Fitting an antibody Fv to an XRE family transcriptional regulator

The surface that the antibody covers on this target, an XRE family transcriptional regulator from Hyphomicrobiales, has two chemical characters. On one side, a helix and a nearby loop present positively charged arginines. On the other, a second helix and the amino terminus form a hydrophobic patch. Every structure and verdict on binding here comes from prediction, not measurement.

Target sequence: MITAPQLRAARALLGIDQRRLAELSGLSVPTIQRMEASESIIRGNVDSLMKLIGALDLAGVELIAEGASSQTGGRGVRLKADFDPAKVLGGVDADAKIPVRSVA

Starting antibody: VH: QVQLVQSGAEVKKPGASVKVSCKASGYTSTRAASHWVRQAPGQGLEWMGYIFLSDGETSYHQNFKDRVTMTRDTSISTAYMELSRLRSDDTAVYYCAREDLDLGVEDLIGIWGQGTTVTVSS VL: DIVMSQSPSSLSASVGDRVTITCKSSQSLYFEPLDIIYLAWYQQKPGKSPKLLIYWADKLQSGVPDRFSGSGSGTDFTLTISSLQPEDFATYYCQQFYSGHTFGQGTKLEIK

Predicted starting complex, target first:
């Protein structure tokens, strides 16, 4: 299970932009953009998700599931469980949090 | 609450083209894909392809890729499907459909338009 | 394309009967990284558009009566109506959305 913030963090760890990630994964730039614009879990069909997961793995990125420990022990970051950064970041880019979709 | 309203029935001759529109009413999102599915008289459902409303990226089923063009106009929340070089076996009801974003299941068709009957005859 | 085969093509049943419709895919619809089965069921009444009943093989769509249920895990899937009602006269379709989209050929349910 991969979240949009995890994917953006993976790009930051690699020091690459969306275009470069698209090239590495064999996905289109619009596909990467839609994935990163997802509200929480990245959206994609099975083929796109397989290509993305494979590219990140080959580039040396370990995606850490919620509650899991790192298997490889590399240097990284993760959010604390049950923490809402928006309460601290008020007035500073609060849009970084994953938006809740659909308003009736 | 999202509703998909399609353009009216069409009668075409073989060799012509048809362009069906599908307008979303209610809350609209450009993140959804607009799917097209057709159903010939007395037959099952046949998926034709989709278009992402945000960027216009398409994916067409191989049976239609040479004859179908999907476009959209996000300013009026409308998707279009054009099928060219029509033949009599293209006679069908053409449905537009979308993901139900409230459900949040990627690539799942959850909201359907009312259908547009296209008849191809001499 | 992933082929979807439904059985039976048609059936007749009485109000109150338990009805079972099966669907088989030519390959597994299970995506292990997300633990998701990419199968849906639709109901279509004469002259109407299809209506989503079940997604991810066993999840009931909002507003669908709980007499409908789905099961399956890999290539073999079942839609069950536990107590058939007169309004359940329709054609039922399974659909894969694992790779592209393919519908089964449909099962016409007639009420005796």
């Amino acid at each position: 299970m991969i979240t949009a913030p995890q994917l953006r963090a993976a790009r930051a760890l690699l020091g690459i932009d969306q275009r470069r990630l698209a090239e590495l994964s064999g996905l289109s730039v619009p596909t990467i953009q839609r994935m990163e614009a997802s509200e929480s879990i990245i959206r994609g069909n099975v083929d796109s998700l397989m290509k993305l997961i494979g590219a990140l793995d080959l580039a040396g990125v370990e995606l850490i599931a919620e509650g899991a420990s790192s298997q490889t022990g590399g240097r990284g970051v993760r959010l604390k469980a049950d923490f809402d950064p928006a309460k601290v970041l008020g007035g500073v880019d609060a849009d970084a949090k994953i938006p809740v979709r659909s308003v009736a | 609450q999202v509703q998909l309203v399609q353009s009216g029935a069409e009668v075409k001759k073989p060799g012509a083209s048809v362009k069906v529109s599908c307008k979303a009413s209610g809350y609209t999102s450009t993140r959804a894909a607009s799917h097209w599915v057709r159903q010939a008289p007395g037959q099952g459902l046949e998926w034709m392809g989709y278009i992402f409303l945000s960027d216009g990226e398409t994916s067409y089923h191989q049976n239609f890729k040479d004859r179908v063009t999907m476009t959209r106009d996000t300013s009026i929340s409308t998707a279009y499907m054009e099928l060219s070089r029509l033949r009599s076996d293209d006679t069908a009801v053409y449905y537009c459909a979308r993901e139900d974003l409230d459900l949040g299941v990627e690539d799942l068709i959850g909201i359907w338009g009312q259908g547009t009957t296209v008849t191809v005859s001499s | 394309d992933i082929v979807m085969s439904q059985s039976p093509s048609s059936l007749s049943a009485s109000v109150g009967d338990r009805v079972t419709i099966t669907c088989k895919s030519s390959q597994s619809l299970y995506f292990e990284p997300l633990d998701i089965i990419y199968l849906a069921w639709y109901q279509q009444k004469p002259g109407k558009s299809p209506k989503l009943l079940i997604y991810w093989a066993d999840k009931l769509q909002s507003g669908v009566p709980d007499r409908f249920s789905g099961s399956g895990s890999g290539t073999d899937f079942t839609l069950t109506i536990s107590s058939l009602q007169p309004e359940d006269f329709a054609t039922y379709y399974c659909q894969q959305f694992y790779s592209g989209h393919t519908f089964g050929q449909g099962t016409k349910l007639e009420i005796k």

Numbering runs sequentially along each chain rather than by an antibody scheme. At the start, heavy-chain CDR-H2 meets target Arg34, CDR-H3 meets target Arg43, and the light chain covers target Met1, Val46, Leu49 and Met50. Each round alters the parent sequence, meaning the best design so far, and is compared with it.

1. Changing heavy-chain Arg31 to Ser, Phe52 to Gly and Gly104 to Phe is expected to reduce affinity. In the parent sequence, heavy-chain Arg31 in CDR-H1 sits near the like charge of target Arg43, which heavy-chain Gly104 grazes, while heavy-chain Phe52 lies against target Arg34. The variant has no reliable pose, so the loss of one ring and crowding by another are only possible causes.

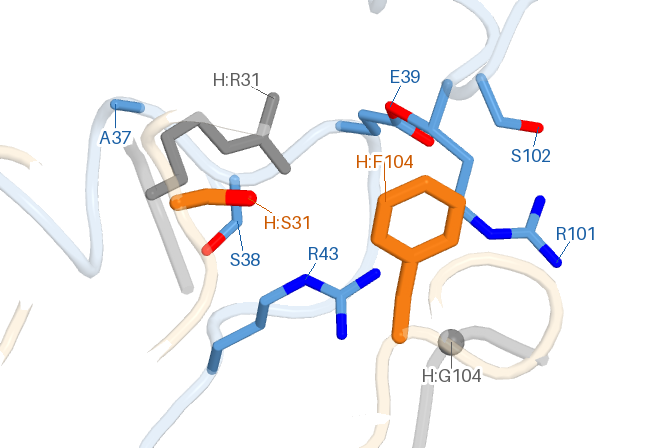
Heavy-chain Arg31 to Ser and Gly104 to Phe are laid onto the parent pose near target Ala37, Glu39 and Arg43, with old side chains gray, new ones orange and target residues blue. Throughout, dashed lines are the polar contacts of just the one model drawn; the description keeps to bonds found in a majority of the models.

2. Heavy-chain Asp55 to Leu and Asp102 to Gln, with light-chain Phe31 to Trp, are expected to reduce affinity. Heavy-chain Asp55 rests on target Pro30 and forms a salt bridge with target Arg34, which leucine cannot do; heavy-chain Asp102 has no lasting contact. Light-chain Phe31 covers target Val46, Leu49 and Met50, where tryptophan may be too bulky. The variant cannot be placed with confidence, so neither explanation is established.

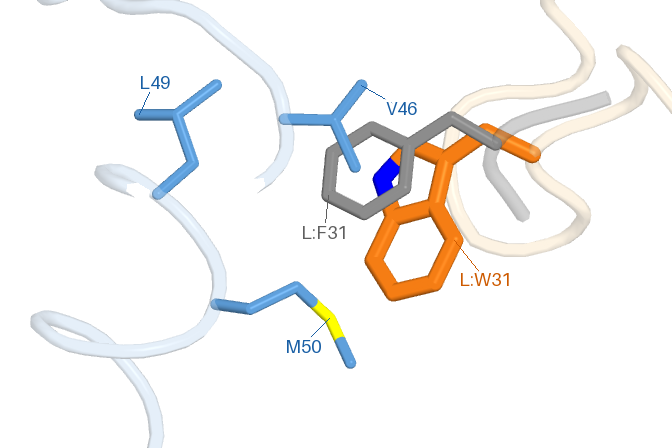
Light-chain Phe31 to Trp is overlaid on the parent pose beside target Val46, Leu49 and Met50.

3. With heavy-chain Arg31 to Gly and Leu101 to Pro, affinity is expected to stay about the same. Glycine removes the positive charge near target Arg43 and only brushes target Arg34. Heavy-chain position 101, in CDR-H3, has no steady contact as either residue. Any relief of repulsion brings no net gain in this pair, and the starting antibody remains the parent sequence.

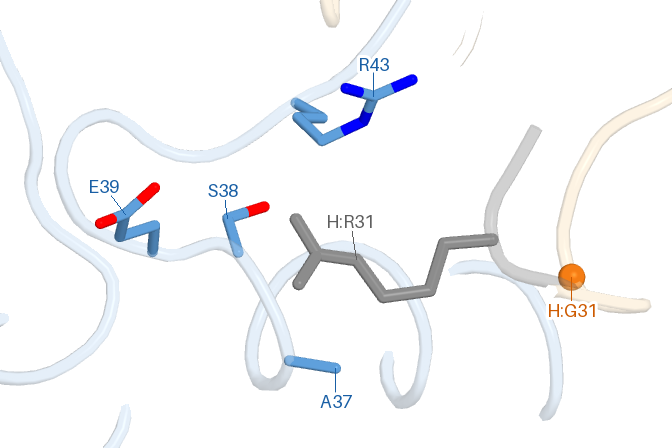
Heavy-chain Arg31 to Gly appears with target Ala37, Ser38, Glu39 and Arg43.

4. Heavy-chain Ser54 to Asp and light-chain Leu34 to Met are together expected to enhance affinity. The serine hardly reaches target Arg34, whereas aspartate forms a salt bridge with it. In CDR-L1, the leucine touches target Met1, while the longer, flexible methionine also reaches target Ile2 and Leu49. Elsewhere, light-chain Phe31 gains contact with target Ile53, and heavy-chain Glu57 loses its hydrogen bonds to target Ser28 and Thr31. Either change could drive the gain, and both are carried forward.

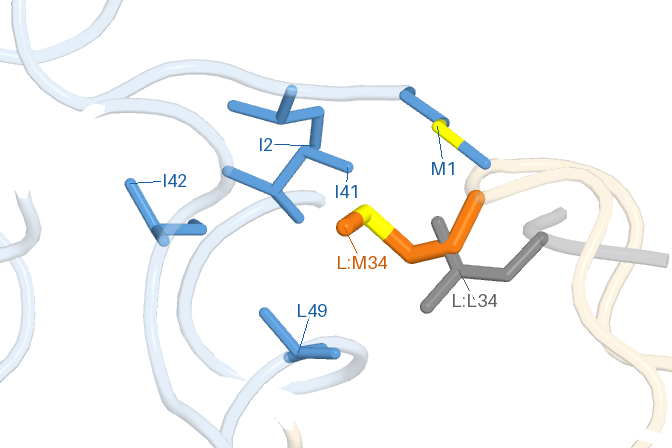
Light-chain Leu34 to Met is shown among target Met1, Ile2, Ile41, Ile42 and Leu49.

5. A single change, light-chain Ile36 to Phe, is expected to enhance affinity. This CDR-L1 position keeps its contact with target Met1 and adds target Ile41, suggesting that the broad ring covers more hydrophobic surface. Light-chain Pro33 gains a backbone-to-backbone hydrogen bond with target Met1, and heavy-chain Glu106 settles against target Asn45, although light-chain Phe31 leaves target Ile53. The change joins the parent sequence.

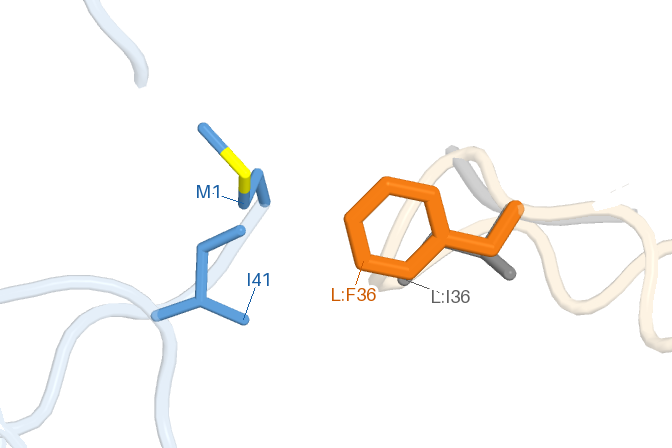
Light-chain Ile36 to Phe is drawn beside target Met1 and Ile41.

6. Combining heavy-chain Arg31 to Asp and Glu106 to Thr with light-chain Phe31 to Trp is expected to reduce affinity greatly. Heavy-chain Arg31 now leans on target Arg34 in the parent sequence, and heavy-chain Glu106 pairs with target Arg43 while lying along Gly44 and Asn45. Short, neutral threonine cannot form that salt bridge. Tryptophan again features in a variant without a dependable pose, but no single change can be blamed.

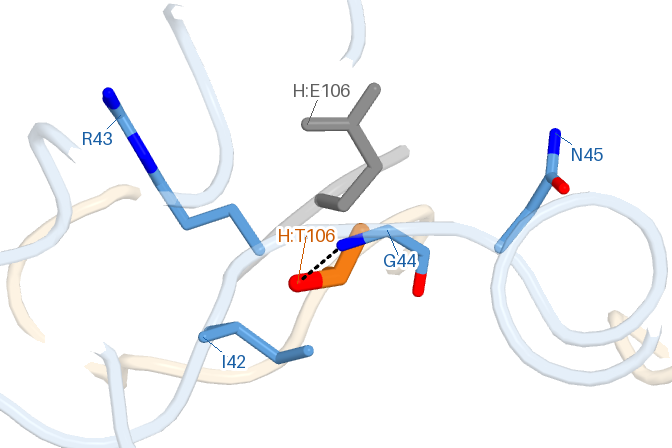
Heavy-chain Glu106 to Thr is seen with target Ile42, Arg43, Gly44 and Asn45.

7. This round changes heavy-chain Arg31 to Asp, heavy-chain Asp54 to Gly and light-chain Tyr98 to Arg, and is expected to reduce affinity. Target Arg34 gains a salt bridge from heavy-chain position 31 but loses the one from position 54. In CDR-L3, the tyrosine lies against target Val46, which the charged arginine scarcely meets. The pose shifts, and heavy-chain Asp55 comes off target Pro30. The new bridge apparently does not repay these losses.

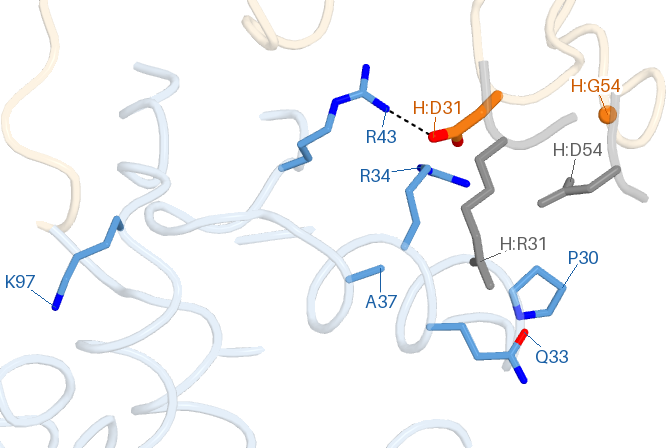
Heavy-chain Arg31 to Asp and Asp54 to Gly appear near target Pro30, Arg34, Ala37 and Arg43.

8. Heavy-chain Asp54 to His and Glu106 to Leu, plus light-chain Met34 to Leu, are expected to reduce affinity sharply. The heavy-chain changes remove acids that pair with target Arg34 and Arg43. The light-chain reversion removes a methionine that by now contacts target Met1, Ile2, Ile42 and Leu49. No trustworthy pose emerges, perhaps because both sides of the interface are disturbed at once.

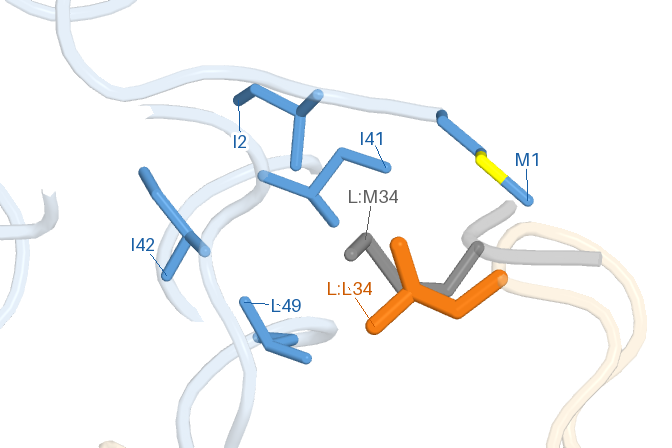
Light-chain Met34 to Leu is shown with target Met1, Ile2, Ile41, Ile42 and Leu49.

9. On its own, light-chain Met34 to Val is expected to reduce affinity greatly. Valine keeps target Leu49 but loses Met1, Ile2 and Ile42. The backbone hydrogen bond of light-chain Pro33 moves from target Met1 to Ile2, and heavy-chain Glu106 leaves target Asn45 and gains a salt bridge with target Arg34. Since valine is also hydrophobic, this isolated change suggests that the site needs reach and flexibility as well.

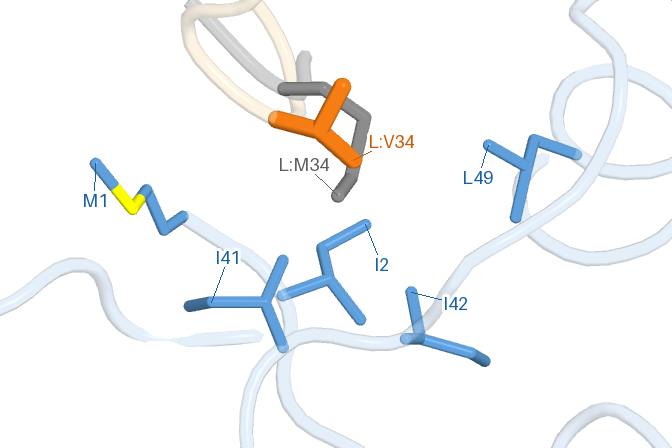
Light-chain Met34 to Val is drawn among target Met1, Ile2, Ile41, Ile42 and Leu49.

10. Changing heavy-chain Phe52 to Glu, heavy-chain Gly104 to Gln and light-chain Tyr98 to Phe is expected to reduce affinity. Glutamate replaces ring packing against target Arg34 with a salt bridge. The other positions behave as before, with glutamine grazing target Arg43 and the light-chain ring on target Val46. An arginine already surrounded by acids may benefit more from an aromatic neighbour than from another charge.

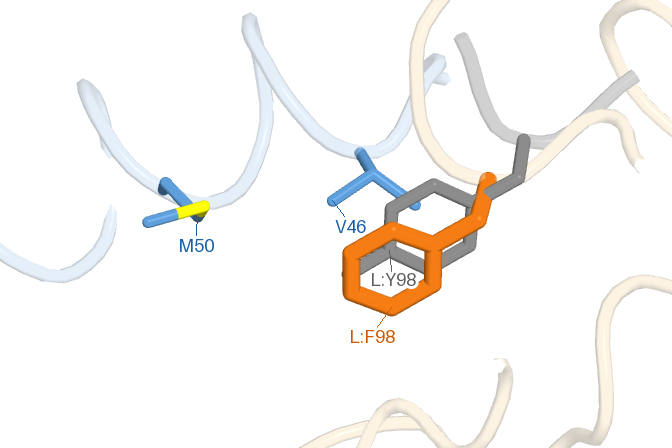
Light-chain Tyr98 to Phe appears beside target Val46 and Met50.

11. For heavy-chain Arg31 to His with light-chain Pro33 to Thr, a large reduction in affinity is expected. Histidine gives up the arginine's packing on target Arg34 and only skims target Arg34, Ala37 and Arg43. Threonine keeps the backbone bond to target Met1 and the contact with Ile53, and adds target Ile2; heavy-chain Glu106 gains packing against target Arg43. These contacts do not explain so large a loss, though proline's rigidity may help shape CDR-L1.

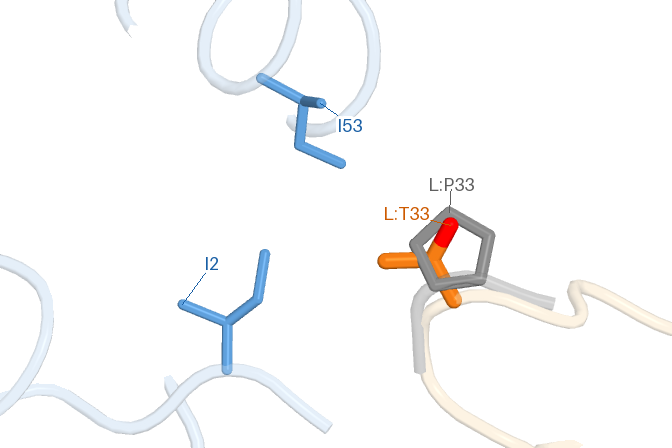
Light-chain Pro33 to Thr is seen with target Ile2 and Ile53.

12. Heavy-chain Arg31 to Lys, Asp54 to Phe and Glu106 to Asp are expected to reduce affinity steeply. Lysine hardly engages target Arg34, and phenylalanine trades the salbridge-forming acid at that arginine for contact with target Pro30, which heavy-chain Asp55 loses. The shorter acid at heavy-chain position 106 bridges to target Arg34 instead of Arg43, lies against target Arg43 and Gly44, and hydrogen bonds to the latter's backbone. Heavy-chain Asp107 takes up target Asn45. The new contacts seem a poor substitute for the old arrangement.

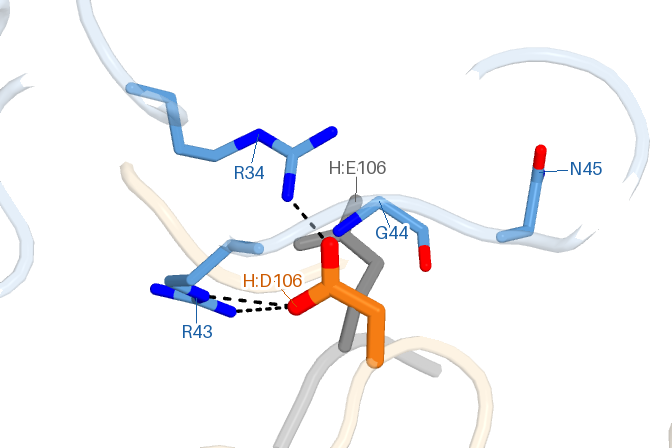
Heavy-chain Glu106 to Asp is shown with target Arg34, Arg43, Gly44 and Asn45.

13. Pairing heavy-chain Arg31 to Gln with heavy-chain Phe52 to Glu is expected to reduce affinity. Both original residues lie against target Arg34. Glutamine instead makes a backbone hydrogen bond to target Arg43, and glutamate bridges to target Arg34, while heavy-chain Glu106 loses its bridge to target Arg43. As in round 10, exchanging the ring for an acid accompanies a loss, although neither round isolates it.

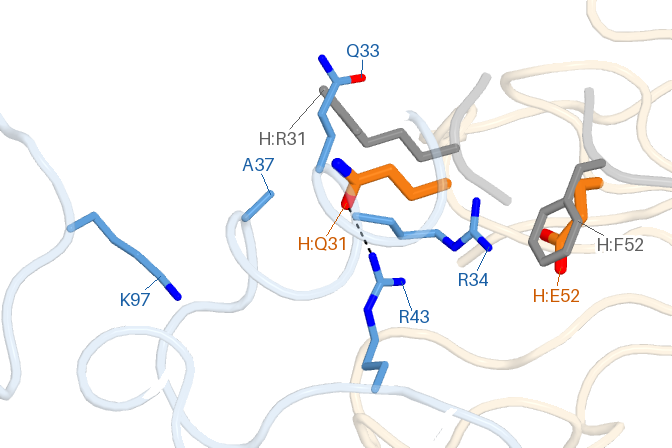
Heavy-chain Arg31 to Gln and Phe52 to Glu appear near target Gln33, Arg34, Ala37 and Arg43.

14. Heavy-chain Val105 to Ser, with light-chain Lys59 to Arg and Tyr98 to Phe, is expected to enhance affinity. Serine lightly touches target Gly44, where valine has no steady contact. Its neighbour, heavy-chain Glu106, loses the salt bridge to target Arg43 but gains a hydrogen bond to the backbone of target Asn45. Phenylalanine stays on target Val46, suggesting that the hydroxyl is dispensable, and light-chain position 59 in CDR-L2 has no lasting contact either way. The credit cannot be divided, and all three changes are carried forward.

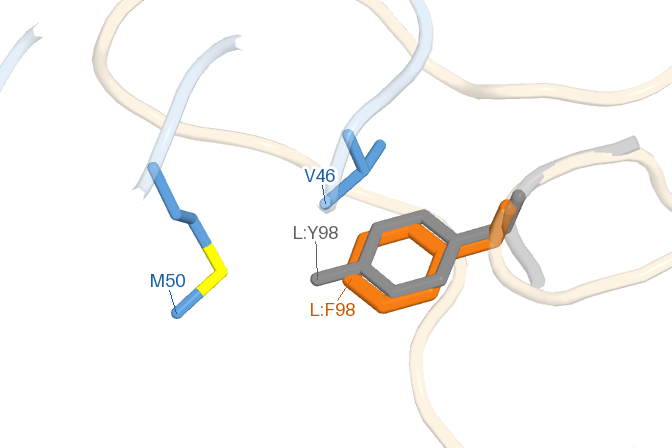
Light-chain Tyr98 to Phe is drawn with target Val46 and Met50.

15. Heavy-chain Arg31 to Leu, made alone, is expected to reduce affinity greatly. In the current parent sequence, this arginine rests on target Ala37 and makes a backbone hydrogen bond to target Arg43. Leucine loses both and lies against target Arg34 instead. Because glycine is tolerated in round 3, the arginine's value probably depends on the surrounding interface, which has since changed.

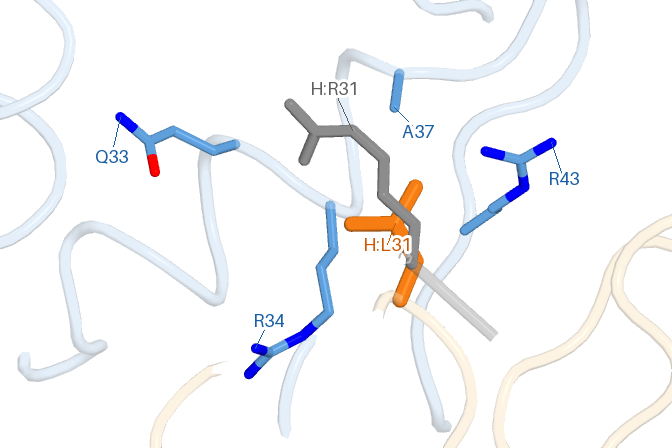
Heavy-chain Arg31 to Leu is seen beside target Gln33, Arg34, Ala37 and Arg43.

The best design overall comes from round 14. It carries heavy-chain Ser54 to Asp and Val105 to Ser, and light-chain Leu34 to Met, Ile36 to Phe, Lys59 to Arg and Tyr98 to Phe. Together these are expected to enhance affinity greatly over the start, with moderate confidence in the modelled interface.

Final antibody: VH: QVQLVQSGAEVKKPGASVKVSCKASGYTSTRAASHWVRQAPGQGLEWMGYIFLDDGETSYHQNFKDRVTMTRDTSISTAYMELSRLRSDDTAVYYCAREDLDLGSEDLIGIWGQGTTVTVSS VL: DIVMSQSPSSLSASVGDRVTITCKSSQSLYFEPMDFIYLAWYQQKPGKSPKLLIYWADRLQSGVPDRFSGSGSGTDFTLTISSLQPEDFATYYCQQFFSGHTFGQGTKLEIK

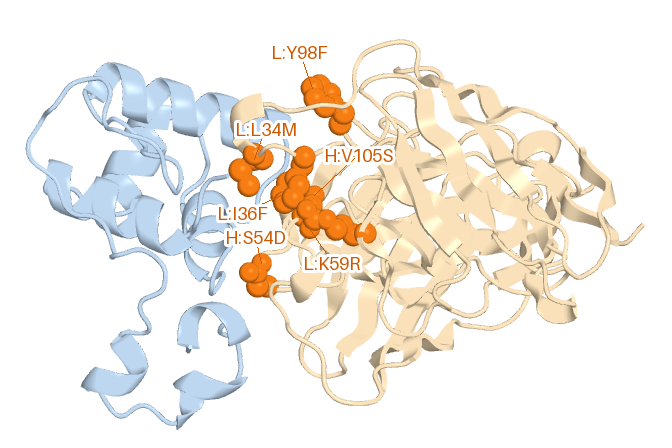
The whole final complex shows the target in pale blue, the antibody in pale orange and the side chains that differ from the start as orange spheres.

On the charged side of this target, the predictions favor acids at heavy-chain positions 54, 55 and 57 around target Arg34, with an aromatic ring kept at heavy-chain position 52. Along the neighbouring loop, they favor heavy-chain Glu99 pairing with target Arg43, heavy-chain Glu106 hydrogen bonding to target Asn45, and heavy-chain Arg31 reaching target Ala37 and Arg43.

On the hydrophobic side, they favor a long, flexible light-chain Met34 among target Met1, Ile2, Ile42 and Leu49, with light-chain Pro33 beside it. Aromatic rings complete the cover: light-chain Phe36 on target Ile41, light-chain Phe31 on target Val46, Leu49 and Met50, and light-chain Tyr38 and Phe98 on target Val46.

The predictions argue most directly against valine at light-chain position 34 and leucine at heavy-chain position 31. Less certainly, because the changes come in groups, they discourage replacing heavy-chain Phe52, Asp54, Asp55 or Glu106, enlarging light-chain Phe31, replacing light-chain Pro33, and placing a charge against target Val46.